The starting design is a 125-residue nanobody set against a WGR domain-containing protein from Candidatus Bandiella numerosa.

Target sequence: MTNSLKYKAKYSSALPVIQSHLWKRYYFESKDRYYIVILQQDLFHEWSIIKCYGGKDNKLGNLIIQSCDSYDEAINEIEEIKKTRKAHKYVLKYRK

Starting binder: QVQLVESGGGSVQAGGSLRLSCAASGSNYKILEMGWFRQAPGKEREGVAALTPENGPAYYANSVKGRFTVSLDNAKNTVYLQMNSLKPEDTALYYCAALVIEFDDTGDELTFLYWGQGTQVTVSA

Predicted structure:
């Protein structure tokens, strides 16, 4: 045990190309709650899924960031999220 | 709005250590990721290290492998870069970067990339 922070390390010789045309945003809501899913590249241009959710009166809510090994894996995960949100009575409001 | 304030730069001999700090201030945002980039004279800015809050992955340039450690104090919105075994090739202006999310009045999210002004690190042979 060498420190209190438990971050997995990844090393890179060059950043991947930014592909902003592939970034996605999905806005889900239920009666009193929201669930926003953002697919974008992070500071090292790796794919990540950002999940922002909470009650509609709570702007900053909860945040989960999920790293993805590839765009295809991220899209597959987003399809699973769509199924889960529908099962929990969320309706996709719009996609950007 | 978010402001980033770096500190901890300076001059050191090769083999030495420095610790950079960068504090994010402001309101109504959440940190998605914070990290460090550097730019040496005549070179393009390059990524050095970055991480996400709460057990997300940490990313490093291969050139700093085993020598630099990035860490983040979520309570203080402060990212650190511990630089050990410094080399003259590490000489550069080091910039803090923060990727944040903010919500506008309509409930739409906006993501922003903020940069600090930079702090100089100079490593002499």
């Amino acid at each position: 045990m060498t420190n209190s922070l438990k971050y997995k390390a990844k090393y890179s010789s060059a950043l991947p190309v930014i592909q902003s045309h592939l970034w996605k945003r999905y806005y889900f809501e239920s009666k009193d709650r929201y669930y926003i899913v953002i697919l974008q590249q992070d500071l090292f241009h790796e794919w990540s899924i950002i999940k922002c959710y909470g009650g509609k009166d709570n702007k900053l809510g909860n945040l989960i960031i999920q790293s993805c090994d590839s765009y295809d894996e991220a899209i597959n995960e987003i399809e699973e999220i769509k199924k889960t949100r529908k099962a929990h009575k969320y309706v996709l409001k719009y996609r950007k | 709005q978010v402001q980033l304030v770096e500190s901890g730069g300076g001059s050191v001999q090769a083999g030495g250590s420095l610790r950079l700090s960068c504090a994010a201030s402001g309101s109504n945002y959440k940190i998605l990721e914070m990290g460090w980039f550097r730019q040496a004279p005549g070179k393009e800015r390059e990524g050095v290290a970055a991480l996400t809050p709460e057990n997300g992955p940490a990313y490093y340039a291969n050139s700093v492998k085993g020598r630099f450690t990035v860490s983040l104090d979520n309570a203080k919105n402060t990212v650190y870069l511990q630089m050990n075994s410094l080399k003259p090739e590490d000489t550069a202006l080091y910039y803090c970067a923060a990727l944040v999310i903010e919500f506008d009045d309509t409930g739409d999210e906006l993501t922003f990339l903020y940069w600090g002004q930079g702090t100089q690190v100079t490593v002499s042979a």

Every structure and outcome here comes from computational prediction, not measurement. Numbering runs sequentially along each chain rather than following an antibody scheme.

The binder's Ala58, Tyr60 and Asn62, in CDR2 and the adjoining framework, pair backbone to backbone with the target strand from Lys8 to Ser12. Target Leu43 sits among binder Glu33, Phe37, Ala50, Ala97 and Leu99. In CDR1, Leu32 rests on target Ile50, Leu63 and Ile65, while CDR3 reaches target Arg25, Ile36, Gln40, Lys59 and Leu60. This design is the current lead until a variant improves on it.

## Trial 1: Positions 29 and 56

If the binder is given Tyr29 to Leu and Gly56 to Lys, it is predicted to bind far worse. Tyr29 only grazes target Leu60, as Gly56 does target Tyr7 and Lys8, and the variant cannot be placed reliably. CDR2 may need glycine's small size or backbone freedom here, but neither swap is tested alone. Both are dropped.

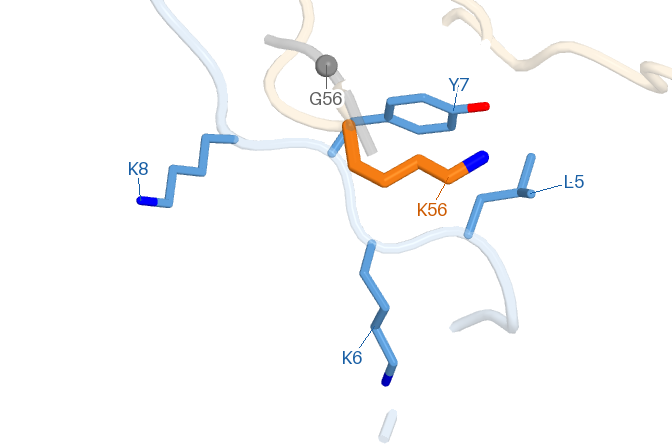
Gly56 to Lys, overlaid on the earlier pose near target Tyr7 and Lys8, with the old side chain gray, the new one orange and target residues blue. Here and below, any dashes link polar atoms that lie close in one sampled model; the text follows the consensus of the predictions, so the two can differ.

## Trial 2: Position 57

Pro57 to Lys, in CDR2, is predicted to enhance affinity. Proline lies against target Ser67; lysine keeps that contact and adds a hydrogen bond, despite approaching the like charge of target Lys10. Binder Glu54 and Asn55 also gain hydrogen bonds to the backbone of target Ile65, suggesting that the loop settles more favorably. This variant becomes the current lead.

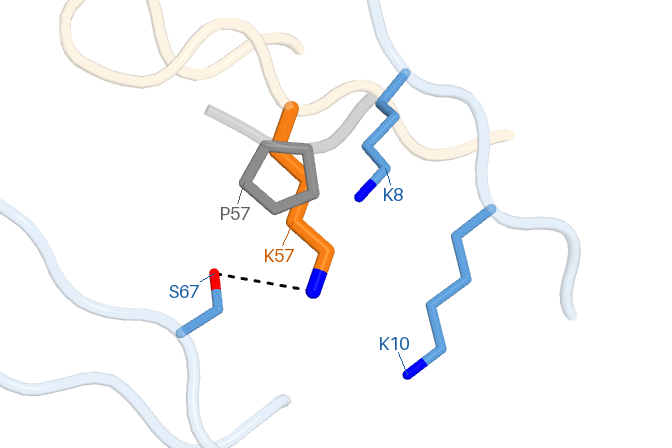
Pro57 to Lys beside target Lys8, Lys10 and Ser67.

## Trial 3: Position 57

With Lys57 to Gly, the modelled hold on the target is looser than the current lead's. Glycine gives up target Ser67 and merely brushes Ser4 and Tyr7, while binder Gly56 and Ala58 lose their backbone bonds to target Lys8. Extra flexibility may fray the strand pairing. Lys57 stays.

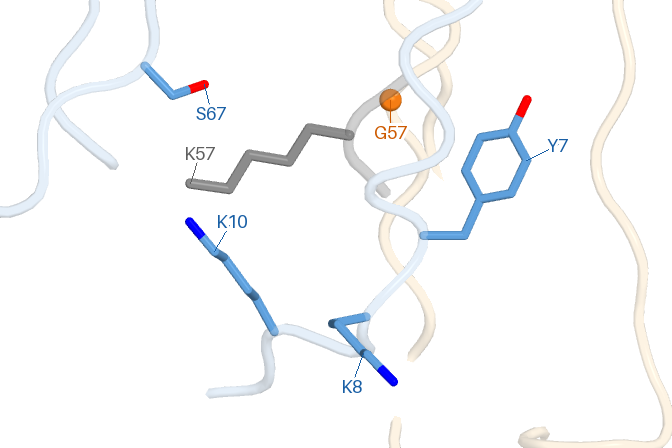
Lys57 to Gly with target Tyr7, Lys8, Lys10 and Ser67.

## Trial 4: Positions 59 and 107

The modelled complex suggests that Tyr59 to Ser with Gly107 to Pro tightens binding. In CDR2, Tyr59 spans target Lys10, Asp42, Phe44 and Glu46, hydrogen-bonding to Asp42. Serine touches only Phe44, but binder Lys57 now forms a salt bridge with Asp42 and no longer crowds Lys10, perhaps using the vacated space.

In CDR3, Gly107 has no consistent partner, whereas proline meets target Tyr94 and may stiffen the loop. Either swap could account for the gain, and both enter the current lead.

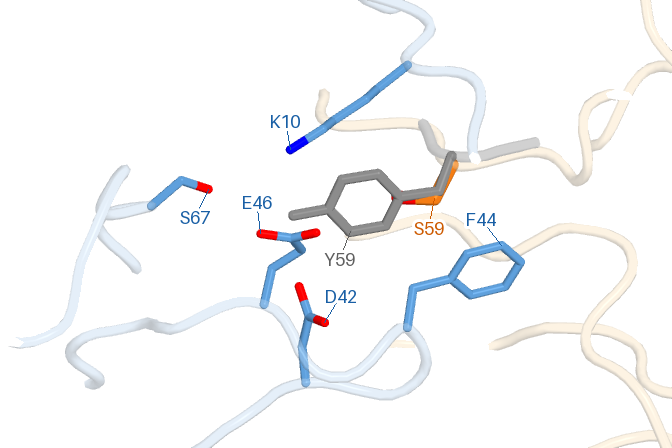
Tyr59 to Ser among target Lys10, Asp42, Phe44 and Glu46.

## Trial 5: Position 33

With Glu33 to Gln in place, predicted binding is about the same as for the current lead. Both versions of this CDR1 residue contact target Asp42 and Leu43 and hydrogen-bond to the Leu43 backbone. Removing the negative charge beside Asp42 brings no evident benefit, so that repulsion seems to cost little. Glu33 remains.

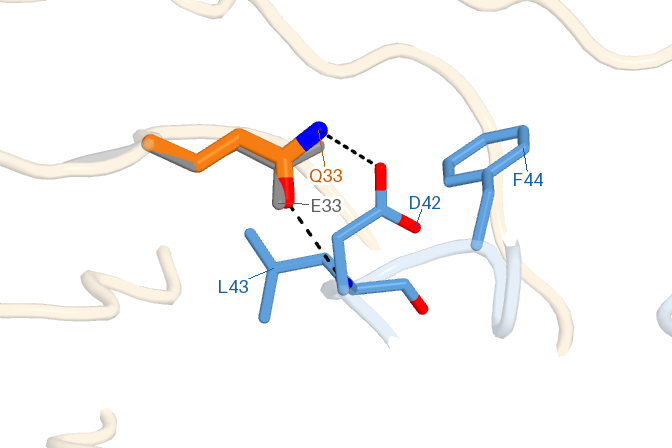
Glu33 to Gln beside target Asp42, Leu43 and Phe44.

## Trial 6: Positions 30 and 58

Swapping Lys30 to Tyr and Ala58 to Glu leaves computed binding as it is. Tyrosine still leans on target Leu60 and Leu63 but lacks lysine's hydrogen bonds to the Leu60 and Gly61 backbone. Glu58 adds contact with target Ala9 and keeps the backbone bond to Lys10, losing that to Lys8. Gains and losses may cancel, and neither swap is kept.

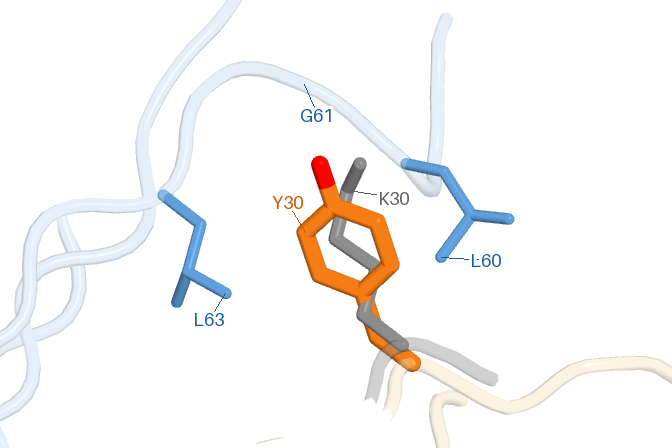
Lys30 to Tyr near target Leu60, Gly61 and Leu63.

## Trial 7: Position 33

Given Glu33 to Val, the binder is expected to bind far worse. Glutamate hydrogen-bonds to the backbone of target Leu43, whereas the valine variant finds no dependable position on the target. Since glutamine is tolerated, the likely requirement is reach and a polar tip, which short, branched valine lacks. The swap is discarded.

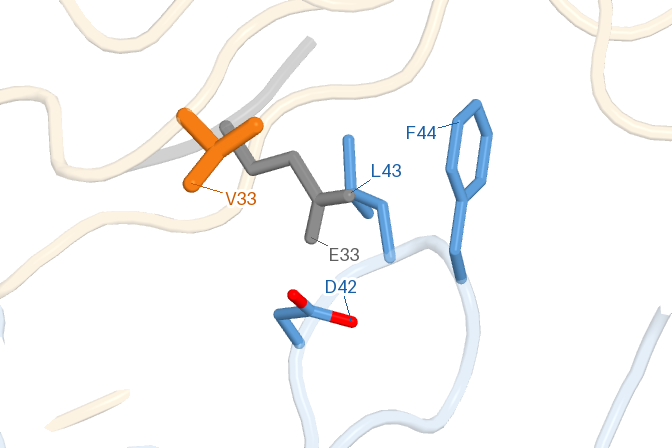
Glu33 to Val with target Asp42, Leu43 and Phe44.

## Trial 8: Positions 35 and 54

Gly35 to His with Glu54 to Trp sharply reduces predicted affinity. In the current lead, Gly35 lies just within reach of target Leu43, and Glu54 runs along target Leu63 to Ile65, hydrogen-bonding to the Ile65 backbone. The variant's placement is too uncertain to read contacts from. Histidine might crowd Leu43, or tryptophan might disrupt CDR2; neither is carried forward.

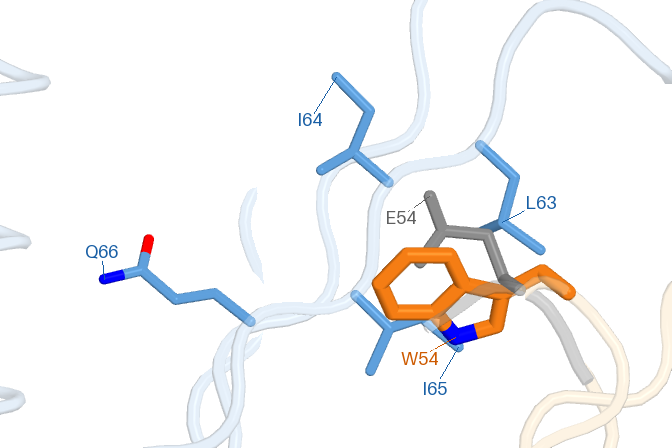
Glu54 to Trp, overlaid on the earlier pose beside target Leu63, Ile64, Ile65 and Gln66.

## Trial 9: Position 106

With Thr106 to Ile, the predicted grip is neither firmer nor looser. Neither side chain engages the target consistently from this CDR3 position, so the added hydrophobic surface has no obvious partner. Binder Asp108 loses its backbone hydrogen bond to target Arg25 without apparent cost. Thr106 stays.

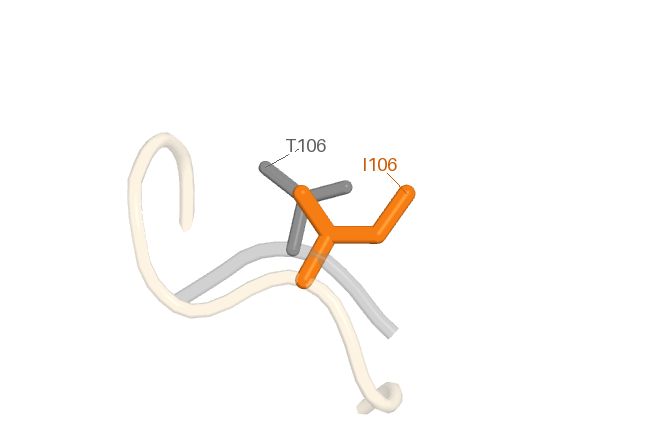
Thr106 to Ile, with no target residue near enough to draw.

## Trial 10: Position 59

The modelled complex suggests that Ser59 to Met does not change binding. Methionine keeps serine's contact with target Phe44 and extends to Lys10 and Glu46. Binder Lys57 gains a salt bridge to Glu46, while binder Phe103 leaves target Leu60. A longer side chain apparently fits without adding anything overall, and Ser59 remains.

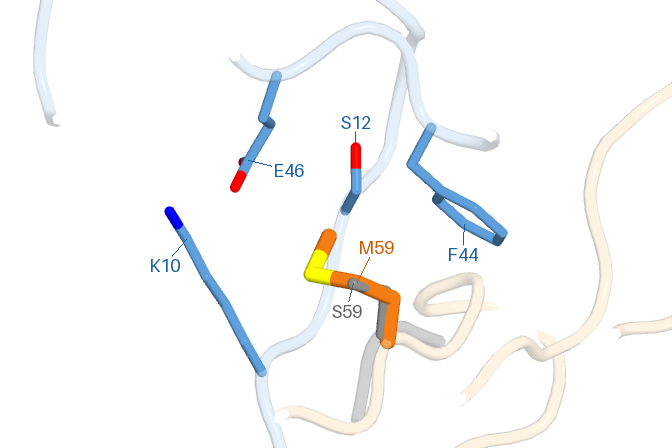
Ser59 to Met among target Lys10, Ser12, Phe44 and Glu46.

## Trial 11: Positions 52 and 101

With Thr52 to Val and Ile101 to Leu, computed binding roughly matches the current lead's. Position 52 in CDR2 still meets target Ile65, and position 101 in CDR3 still meets target Cys52. These nonpolar contacts seem to accept similarly sized substitutes, with no need for threonine's hydroxyl. The current lead stands.

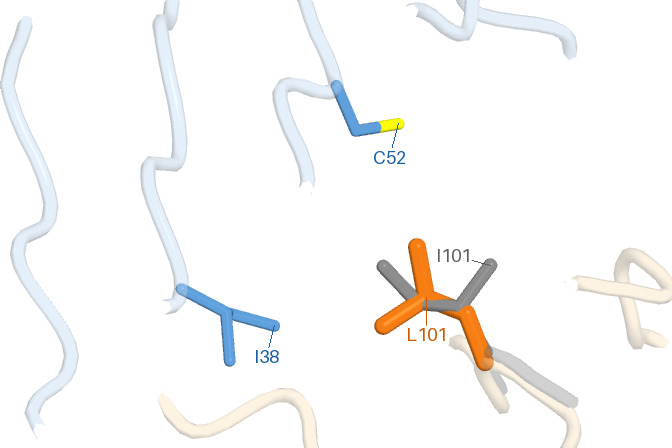
Ile101 to Leu beside target Ile38 and Cys52.

## Trial 12: Position 99

Leu99 to Ile, in CDR3, leaves predicted binding essentially unchanged. Both isomers touch target Leu43, and isoleucine also reaches Asp42. The hydrophobic wall around Leu43 survives, which probably explains the tolerance. Leu99 is retained.

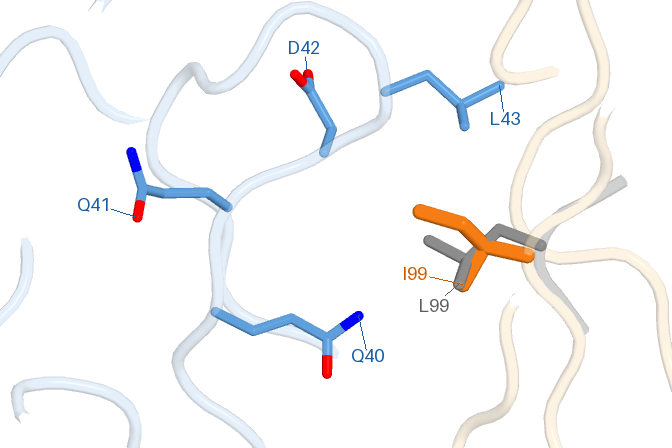
Leu99 to Ile near target Gln40, Gln41, Asp42 and Leu43.

## Trial 13: Position 103

If the binder receives Phe103 to Tyr, it is expected to bind about as well as before. Phenylalanine contacts target Cys52, Lys59 and Leu60; tyrosine keeps Lys59 and trades the others for Ile36. This surface seems able to seat an aromatic ring in more than one way. Phe103 stays.

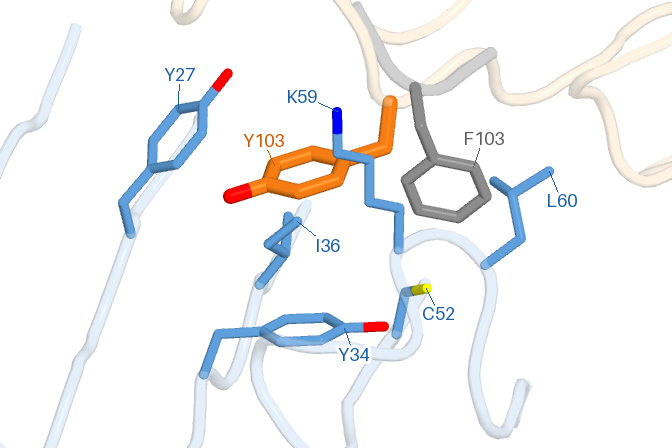
Phe103 to Tyr among target Ile36, Cys52, Lys59 and Leu60.

## Trial 14: Position 108

Asp108 to Gln is predicted to be affinity-neutral. Asp108 hydrogen-bonds to target Tyr94 and, through its backbone, to target Arg25. Glutamine loses those bonds but stays against Tyr94, suggesting that they contribute little, perhaps because water can replace them. The swap is not adopted.

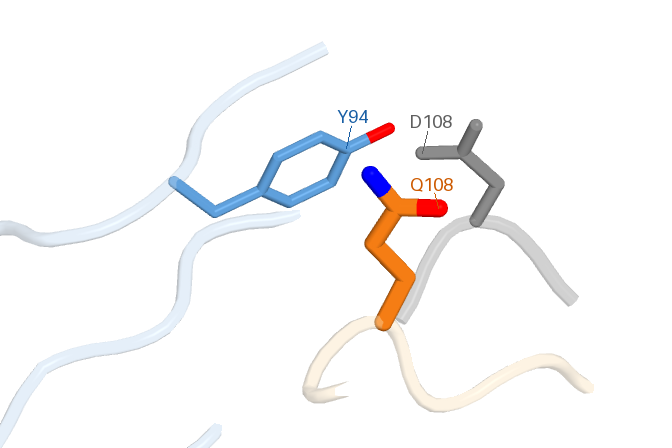
Asp108 to Gln beside target Tyr94, with the old binder overlaid on the new pose.

## Trial 15: Positions 107 and 109

Judged against the current lead, Pro107 to Tyr with Glu109 to Leu gives a similar modelled hold. Position 107 moves from target Tyr94 to Tyr27. Glu109 only skims target Arg25, whereas leucine settles on Ile36 and Cys52. Binder Asp108 gains salt bridges to target Arg25 and Lys96, but binder Ile101 and Phe103 lose Cys52. CDR3 appears to exchange one arrangement for a comparable one, and neither swap is kept.

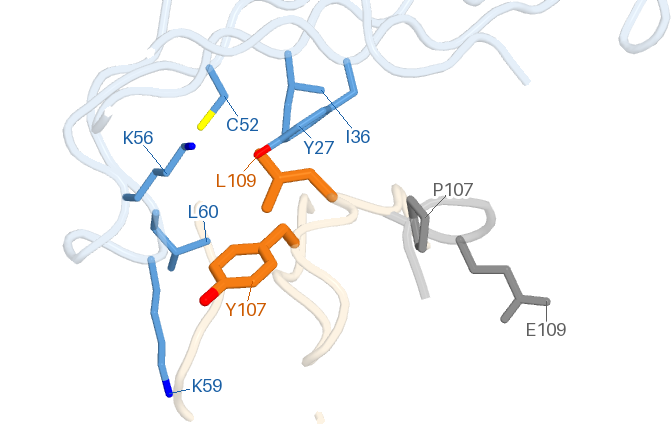
Pro107 to Tyr and Glu109 to Leu near target Tyr27, Ile36 and Cys52, with the old binder overlaid on the new pose.

## Trial 16: Position 59

The modelled complex suggests that Ser59 to Gly loosens binding. Serine's contact with target Phe44 disappears. Although binder Phe37 picks up Phe44, binder Ala50, Leu51 and Glu54 lose their packing against target Leu43, Tyr7 and Ile65, respectively. Given that serine and methionine both serve, glycine may leave this stretch too flexible or poorly supported. Ser59 stays.

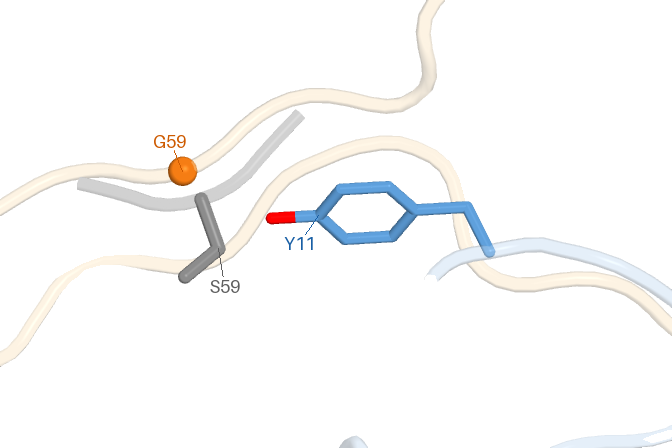
Ser59 to Gly near target Tyr11, with the old binder overlaid on the new pose.

## Trial 17: Position 110

With Leu110 to Thr in place, predicted binding is about level with the current lead's. Leucine lies against target Ile36 and Ile38, while threonine makes only glancing contact with Arg25. The contacts do not explain why losing this hydrophobic packing costs so little. Leu110 remains.

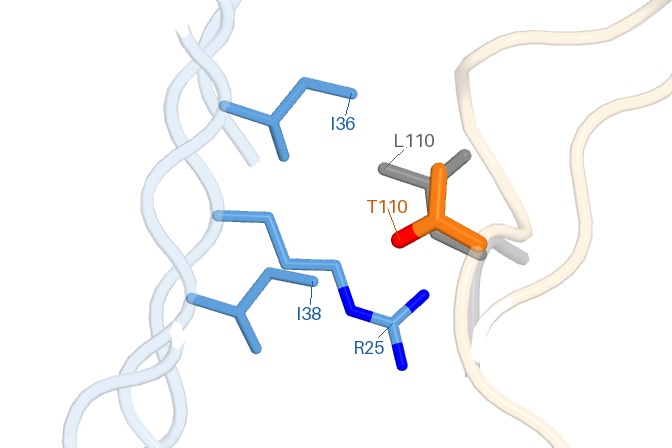
Leu110 to Thr with target Arg25, Ile36 and Ile38.

## The resulting design

The best design is the one from trial 4, carrying Pro57 to Lys, Tyr59 to Ser and Gly107 to Pro. It is predicted to bind far better than the start, with a confidently modelled interface.

Final binder: QVQLVESGGGSVQAGGSLRLSCAASGSNYKILEMGWFRQAPGKEREGVAALTPENGKASYANSVKGRFTVSLDNAKNTVYLQMNSLKPEDTALYYCAALVIEFDDTPDELTFLYWGQGTQVTVSA

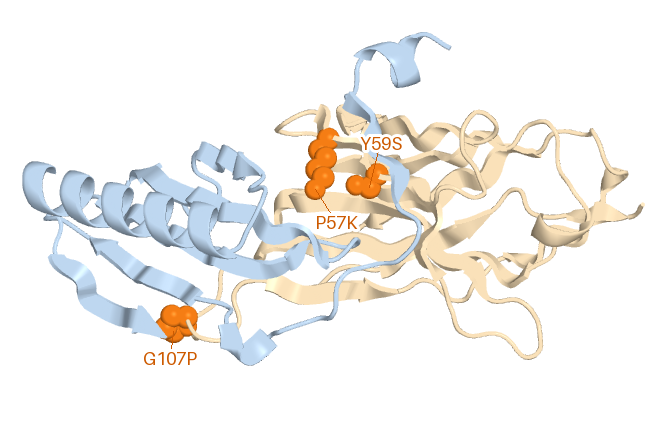
The whole final complex, with the target pale blue, the binder pale orange and side chains that differ from the start as orange spheres.

The predictions favor a binder that pairs its backbone at positions 56, 58, 60 and 62 with the target strand from Lys8 to Ser12, surrounds target Leu43 with mostly hydrophobic side chains, and covers target Leu63 and Ile65. On the binder, position 33 wants a long polar side chain, Glu or Gln. Position 57 favors Lys, which can reach target Ser67 or Asp42, over Pro or Gly. Position 59 accepts Ser or Met against target Phe44, although the gain over Tyr is seen only alongside Pro107. CDR3 is more permissive, with varied swaps from 99 to 110 making little predicted difference.

The predictions argue against Val at 33 and Gly at 57 or 59. They also disfavor Leu29 with Lys56, and His35 with Trp54. Each pair replaces a glycine close to the target, so keeping Gly35 and Gly56 is prudent, though neither is tested alone.